Q: What chemical problem does this site on the RNA chaperone Hfq, from Beggiatoa, pose for a small helical binder? The two starting sequences are these.

Target, Hfq (possibly one domain of it): MQLQDGLLKALCDGKVMVSIYLTNGIRLSGRINTYDRYCIVLENDTHTASQVVYKHAISTISPQHATPHATPPQHAVDDKPPHHS
Binder, the starting design of 84 residues: PSAVERLYEKLKRLIEKYPNFPEASDERAGRFVRELRRIMKEFVDDVSIEDLRRVAYMIFPDNPDAAEFYYVIFGTNLEFLRAQ

A: The site mixes two kinds of surface. Target residues Leu7, Leu8, Leu11, Ile61 and Pro63 are greasy and Tyr21 is aromatic, but between and around them lie polar Ser59, Thr60 and Ser62 and basic Arg27, Lys55 and His56. A binder has to cover the greasy parts without stranding polar groups. Every structure and every effect on binding discussed here is the output of a prediction model, not a laboratory measurement.

Q: How does the starting binder, the first reference, meet that surface?

A: Mostly through its last helix. There the binder's Tyr71, Val72, Thr76 and Phe80 lie against the target's leucines, Ile61, Pro63 and Lys55, while the backbone of Ile73 hydrogen-bonds to Thr60. Helix 2 adds a salt bridge from binder Asp26 to target Arg27, and Ala29 and Val33 sit against Tyr21.

Q: Val33, in helix 2 of the binder, packs against target Tyr21 and Thr60. Characterise the effect of Val33→Ala on binding to the target.

A: Binding is predicted to suffer badly. The model no longer places this mutant with confidence, so there are no new contacts to read. Alanine is smaller and offers less surface to Tyr21 and Thr60, which may contribute, but it is still hydrophobic, and the contacts alone don't account for so large a drop. The reference stays as it was.

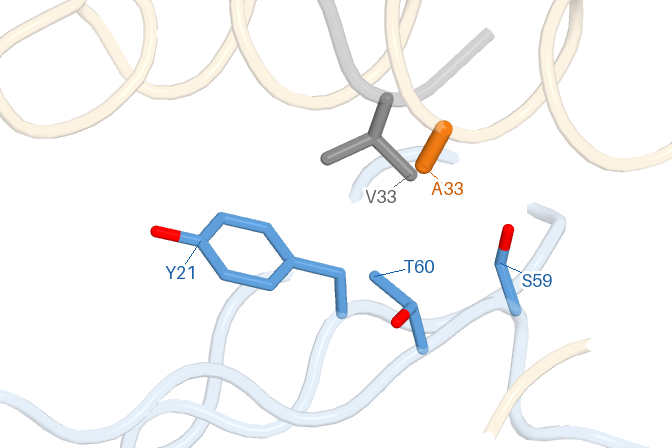
Close-up of Val33→Ala in the binder, old side chain gray and new one orange, with target residues Tyr21, Ser59 and Thr60 in blue. Each close-up shows one of several predicted models, with close polar atoms joined by dashes; the text goes by what most predictions agree on, which may be fewer bonds.

Q: Tyr71, in helix 4, lies against target Leu7. Would Tyr71→Pro hurt how this binder sticks to the target?

A: Yes, the model expects it to hurt a great deal, and again the mutant has no reliable placement. Proline disfavours the middle of a helix, and it also removes the aromatic ring that covers Leu7. Either loss could plausibly matter here, since this helix carries much of the interface. The mutation is dropped.

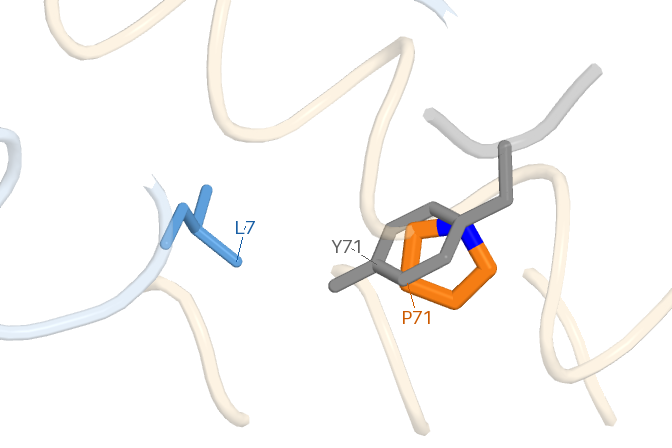
Close-up of Tyr71→Pro in the binder, with target residue Leu7.

Q: Ile15, in helix 1, only grazes target Ala70 and Pro72. Does Ile15→Thr weaken the interaction between the binder and the target?

A: Yes, by a large margin in the prediction, and the binding pose becomes uncertain. So slight a contact doesn't explain the result. Threonine is more polar than isoleucine, so one inference is that the mutation disturbs the binder's own packing rather than a key contact with the target. The reference is unchanged.

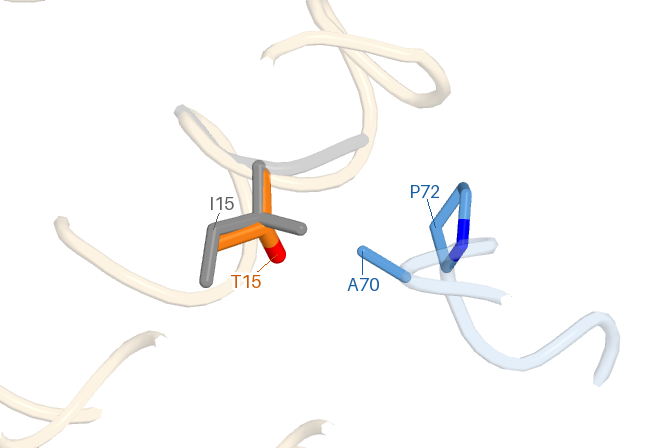
Close-up of Ile15→Thr, the mutant laid onto the earlier design's pose, with target residues Ala70 and Pro72.

Q: Asn77, in helix 4, uses its side chain to hydrogen-bond to the backbone of target Ser59. Characterise the effect of Asn77→Ala on binding to the target.

A: Binding is predicted to improve. The side-chain bond to Ser59 disappears, but the backbone at position 77 now hydrogen-bonds to Thr60. The binder shifts, giving up contacts from Glu16 to Pro72 and from Phe69 to Thr67. A likely reason is that the small alanine lets the helix settle without having to satisfy a polar side chain. This mutant becomes the reference.

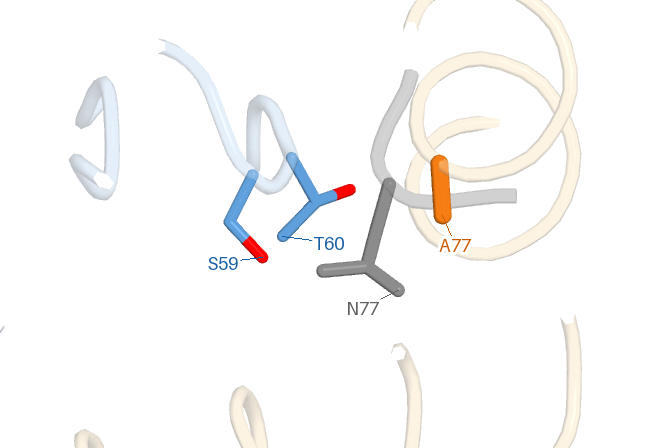
Close-up of Asn77→Ala in the binder, with target residues Ser59 and Thr60.

Q: With Ala77 in place, Ile49 of helix 3 packs against target Leu3. Would Ile49→Trp hurt how this binder sticks to the target?

A: Yes, it's predicted to hurt, though not among the most severe losses. Trp49 still covers Leu3 and also reaches Gln4, so it gains contact while the pose shifts. The bulk of tryptophan may force that shift, at a cost the extra contact doesn't repay. Ile49 stays.

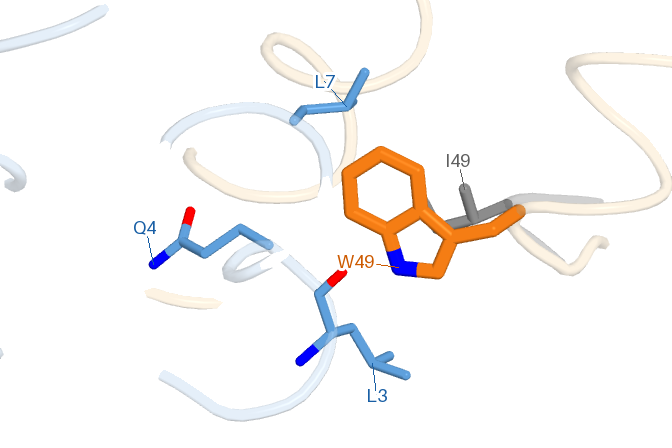
Close-up of Ile49→Trp, the old binder laid onto the new pose, with target residues Leu3, Gln4 and Leu7.

Q: Gln84, at the binder's C-terminal end, has only marginal contact with target Lys55 and His56 in the reference. Does Gln84→Leu weaken the interaction between the binder and the target?

A: Yes, the model has it weakening the interaction severely. Leu84 packs on His56, and the moved binder gains contacts from Phe69 to Ser62 and from Thr76 to Thr60, plus a hydrogen bond from Glu79 to the backbone of Leu3. In exchange, Ala29 leaves Tyr21, Phe69 leaves Pro63 and Tyr71 leaves Leu7. A greasy side chain beside polar, basic residues is a poor match, and the lost hydrophobic contacts fit the decline. Gln84 is kept.

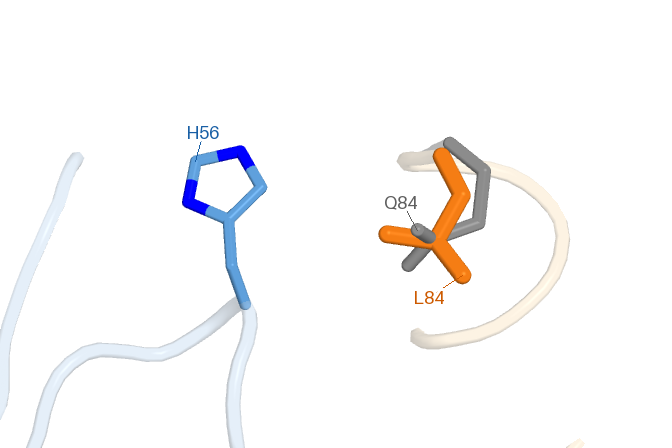
Close-up of Gln84→Leu, the old binder laid onto the new pose, with target residue His56.

Q: Ile73, in helix 4, packs against target Ser62 while its backbone hydrogen-bonds to Thr60. Characterise the effect of Ile73→Glu on binding to the target.

A: Binding is predicted to suffer heavily, with no dependable pose for the mutant. The likely problem is charge: glutamate brings a negative group into a contact region that offers it no evident basic partner. The reference keeps Ile73.

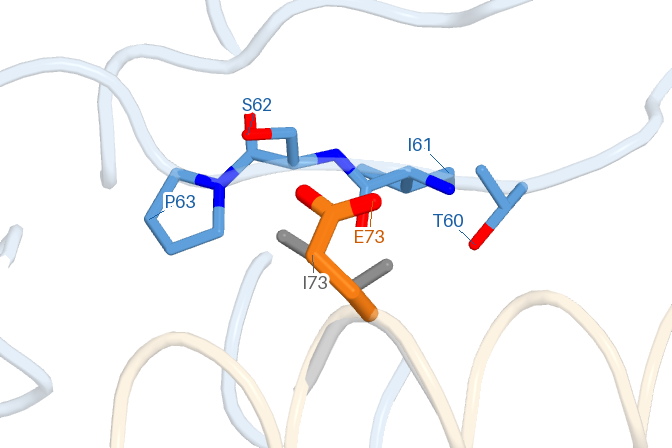
Close-up of Ile73→Glu, the mutant laid onto the earlier design's pose, with target residues Thr60, Ile61, Ser62 and Pro63.

Q: At that same Ile73, with the same contacts to Ser62 and Thr60, would Ile73→Thr hurt how this binder sticks to the target?

A: No, it should help, according to the prediction. The backbone bond to Thr60 survives, and Thr73 adds a hydrogen bond to Ser62. The pose moves, so that Phe69 now touches Ser62 while Ala29 loses Tyr21. Threonine is polar but uncharged, which probably suits a serine neighbour better than isoleucine or glutamate does. Thr73 joins Ala77 in the reference.

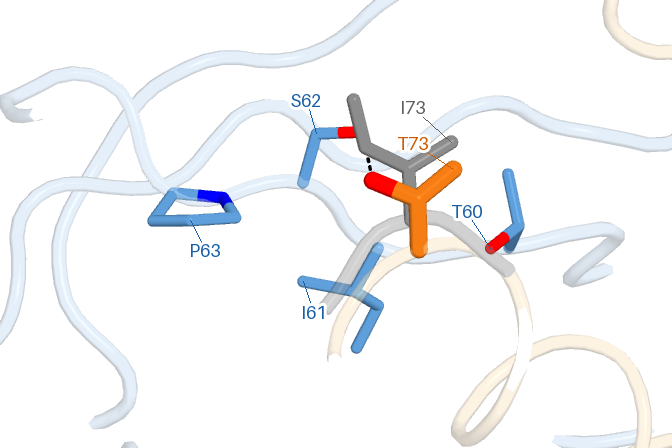
Close-up of Ile73→Thr in the binder, with target residues Thr60, Ile61, Ser62 and Pro63.

Q: Phe21, in a loop before helix 2, packs against target Tyr21. Does Phe21→Trp weaken the interaction between the binder and the target?

A: No, the interaction is essentially unaffected in the model. Trp21 keeps the contact with Tyr21. One large aromatic side chain replaces another, which may be why little changes. The reference retains Phe21.

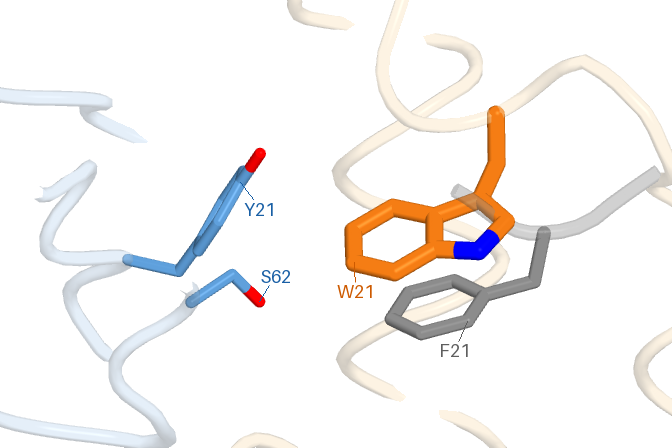
Close-up of Phe21→Trp in the binder, with target residues Tyr21 and Ser62.

Q: Two mutations come together next. Val33 touches target Tyr21 and Thr60, and Val72, in helix 4, touches Leu11 and Pro63. Characterise the effect of Val33→Ala with Val72→Ile on binding to the target.

A: Binding is predicted to be unaltered. Ala33 keeps Tyr21 but drops Thr60, and Ile72 holds both of valine's contacts. Elsewhere Ala29 packs on Tyr21, Leu36 on Thr60 and Arg37 on Ser59, which may offset the smaller side chain at 33. Val33→Ala alone was very damaging in the original design, but the background has since changed, so the pair can't show whether Ile72 compensates. Neither mutation is carried forward.

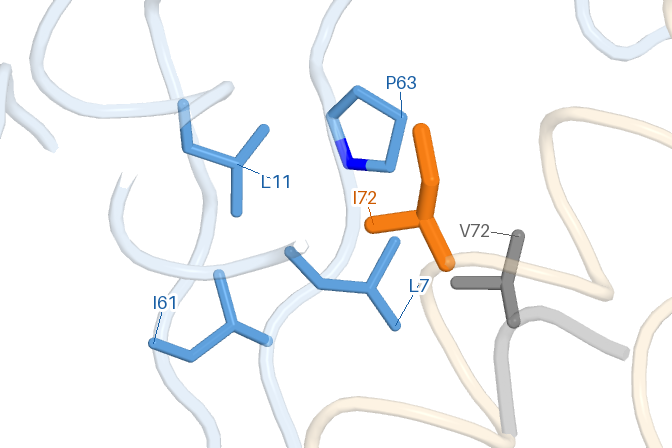
Close-up of Val72→Ile in the binder, with target residues Leu7, Leu11, Ile61 and Pro63.

Q: Arg37, in helix 2, sits at the margin near target Thr23, Ile58 and Ser59. Would Arg37→Asp hurt how this binder sticks to the target?

A: Yes, a plain loss is predicted. Asp37 keeps only a faint contact with Ser59, and the pose shifts. Aspartate is shorter and reverses the charge, so reduced reach is a reasonable inference, though the original contacts were themselves weak. Arg37 remains.

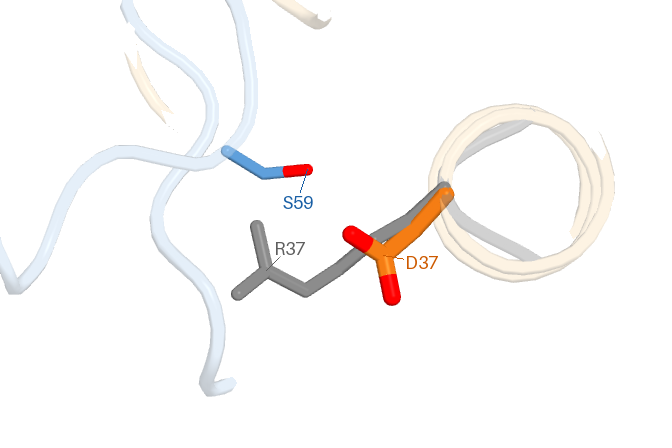
Close-up of Arg37→Asp, the old binder laid onto the new pose, with target residue Ser59.

Q: Phe80, in helix 4, packs against target Ile40, Lys55, Ile58 and Ile61. Does Phe80→Tyr weaken the interaction between the binder and the target?

A: Yes, it weakens the predicted interaction. Tyr80 keeps Lys55, Ile58 and Ile61 but loses Ile40. The added hydroxyl probably sits poorly in a largely greasy pocket. Phe80 stays in the reference.

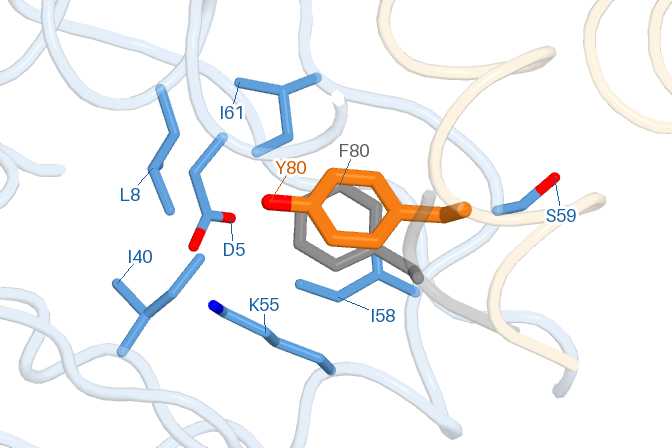
Close-up of Phe80→Tyr in the binder, with target residues Asp5, Leu8, Ile40, Lys55, Ile58, Ser59 and Ile61.

Q: Asn63, in a binder loop, has a fleeting contact with target Pro68. Characterise the effect of Asn63→Asp on binding to the target.

A: Binding is unaltered as far as the model can tell. Asp63 has no lasting contact with the target, and since asparagine had almost none, there was little to lose. The reference doesn't change.

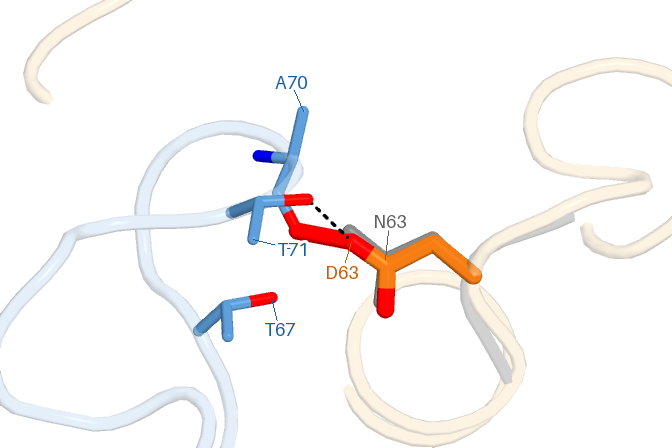
Close-up of Asn63→Asp, the old binder laid onto the new pose, with target residues Thr67, Ala70 and Thr71.

Q: Ala77 now contacts the target through its backbone hydrogen bond to Thr60. Would Ala77→Glu hurt how this binder sticks to the target?

A: Yes, it's predicted to hurt severely, even though the contacts look richer. Glu77 keeps the backbone bond to Thr60, hydrogen-bonds to Ser59 and packs on both residues. The contacts therefore don't explain the loss; a cost for holding a bulky charged group against this surface is one possibility. Ala77 stays.

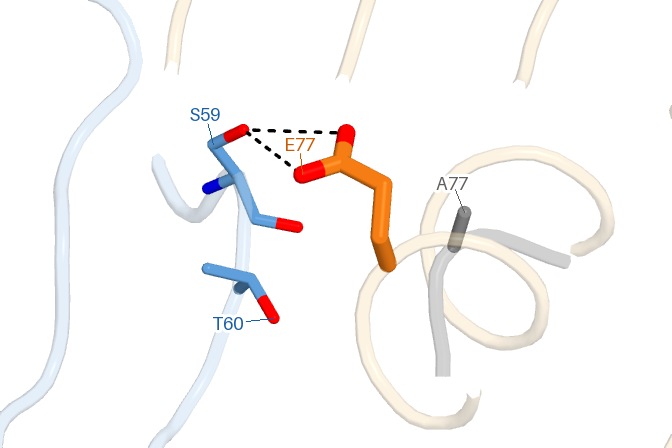
Close-up of Ala77→Glu in the binder, with target residues Ser59 and Thr60.

Q: Another pair: Val33, against target Tyr21 and Thr60, and Phe80, against Ile40, Lys55, Ile58 and Ile61. Does Val33→Ala with Phe80→Leu weaken the interaction between the binder and the target?

A: No, the interaction tightens in the prediction. Ala33 keeps Tyr21, and Leu80 keeps Lys55, Ile58 and Ile61 without Ile40. As the pose shifts, Ala29 meets Tyr21, Leu36 meets Thr60 and Arg37 meets Ser59. Leucine is smaller than phenylalanine but still fully hydrophobic, which may suit the pocket. The gain belongs to the pair, as Phe80→Leu isn't tested alone. Both mutations enter the reference.

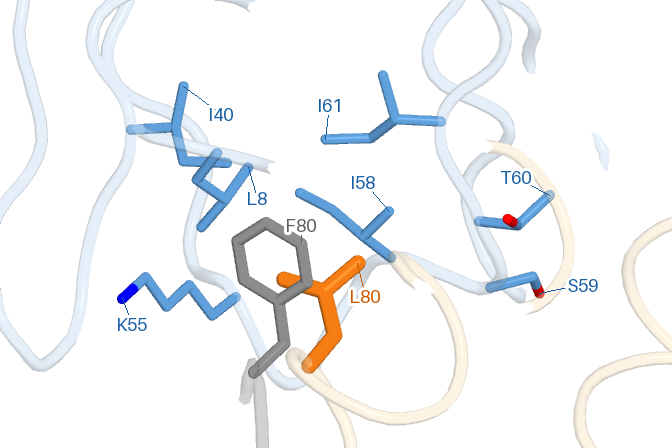
Close-up of Phe80→Leu in the binder, with target residues Leu8, Ile40, Lys55, Ile58, Ser59, Thr60 and Ile61.

Q: Arg34, in helix 2, packs against target Thr23. Characterise the effect of Arg34→Ser on binding to the target.

A: Binding is predicted to be unaltered. Ser34 merely skims Ser59, the pose shifts, and Phe69 lets go of Ala70. The long arginine side chain apparently contributes little that the rest of the interface can't cover. Arg34 is retained.

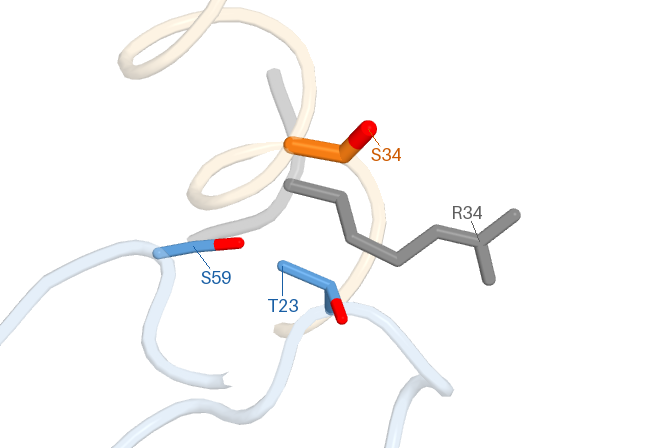
Close-up of Arg34→Ser in the binder, with target residues Thr23 and Ser59.

Q: Which design comes out best, and how does it differ from the start?

A: The best is the reference carrying Val33→Ala, Ile73→Thr, Asn77→Ala and Phe80→Leu. It is predicted to bind far better than the starting design, with a confident pose, though whether it really binds is unknown.

Final binder: PSAVERLYEKLKRLIEKYPNFPEASDERAGRFARELRRIMKEFVDDVSIEDLRRVAYMIFPDNPDAAEFYYVTFGTALELLRAQ

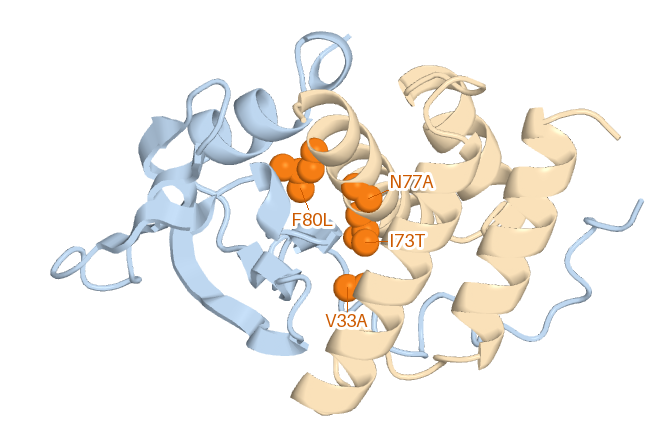
The whole final complex, target pale blue and binder pale orange, with the side chains that differ from the start shown as orange spheres.

Q: What does this target want from a binder?

A: The predictions favor a last helix that matches the target residue by residue. Position 80 should be hydrophobic without a hydroxyl: phenylalanine beats tyrosine, and leucine does well alongside Ala33. Position 73 favors a small polar, uncharged side chain beside Ser62, with threonine ahead of isoleucine and glutamate far behind. Position 77 favors alanine over asparagine, and glutamate is strongly disfavored despite its extra contacts. Tyr71 should not become proline, and Gln84 is preferred to leucine near His56.

In helix 2, Ala29 and Ala33 face Tyr21 in the final model, but position 33 depends on context: alanine is very costly in the original design, yet acceptable in later pairs. Arg37 is preferred to aspartate, and the Asp26 salt bridge with Arg27 persists, though no mutation tests it. Ile15 and Ile49 are best left alone. Phe21, Asn63 and Arg34 tolerate the changes tried, so they offer room to vary. Above all, avoid charge at 73 and 77, and don't take more contacts to mean better predicted binding.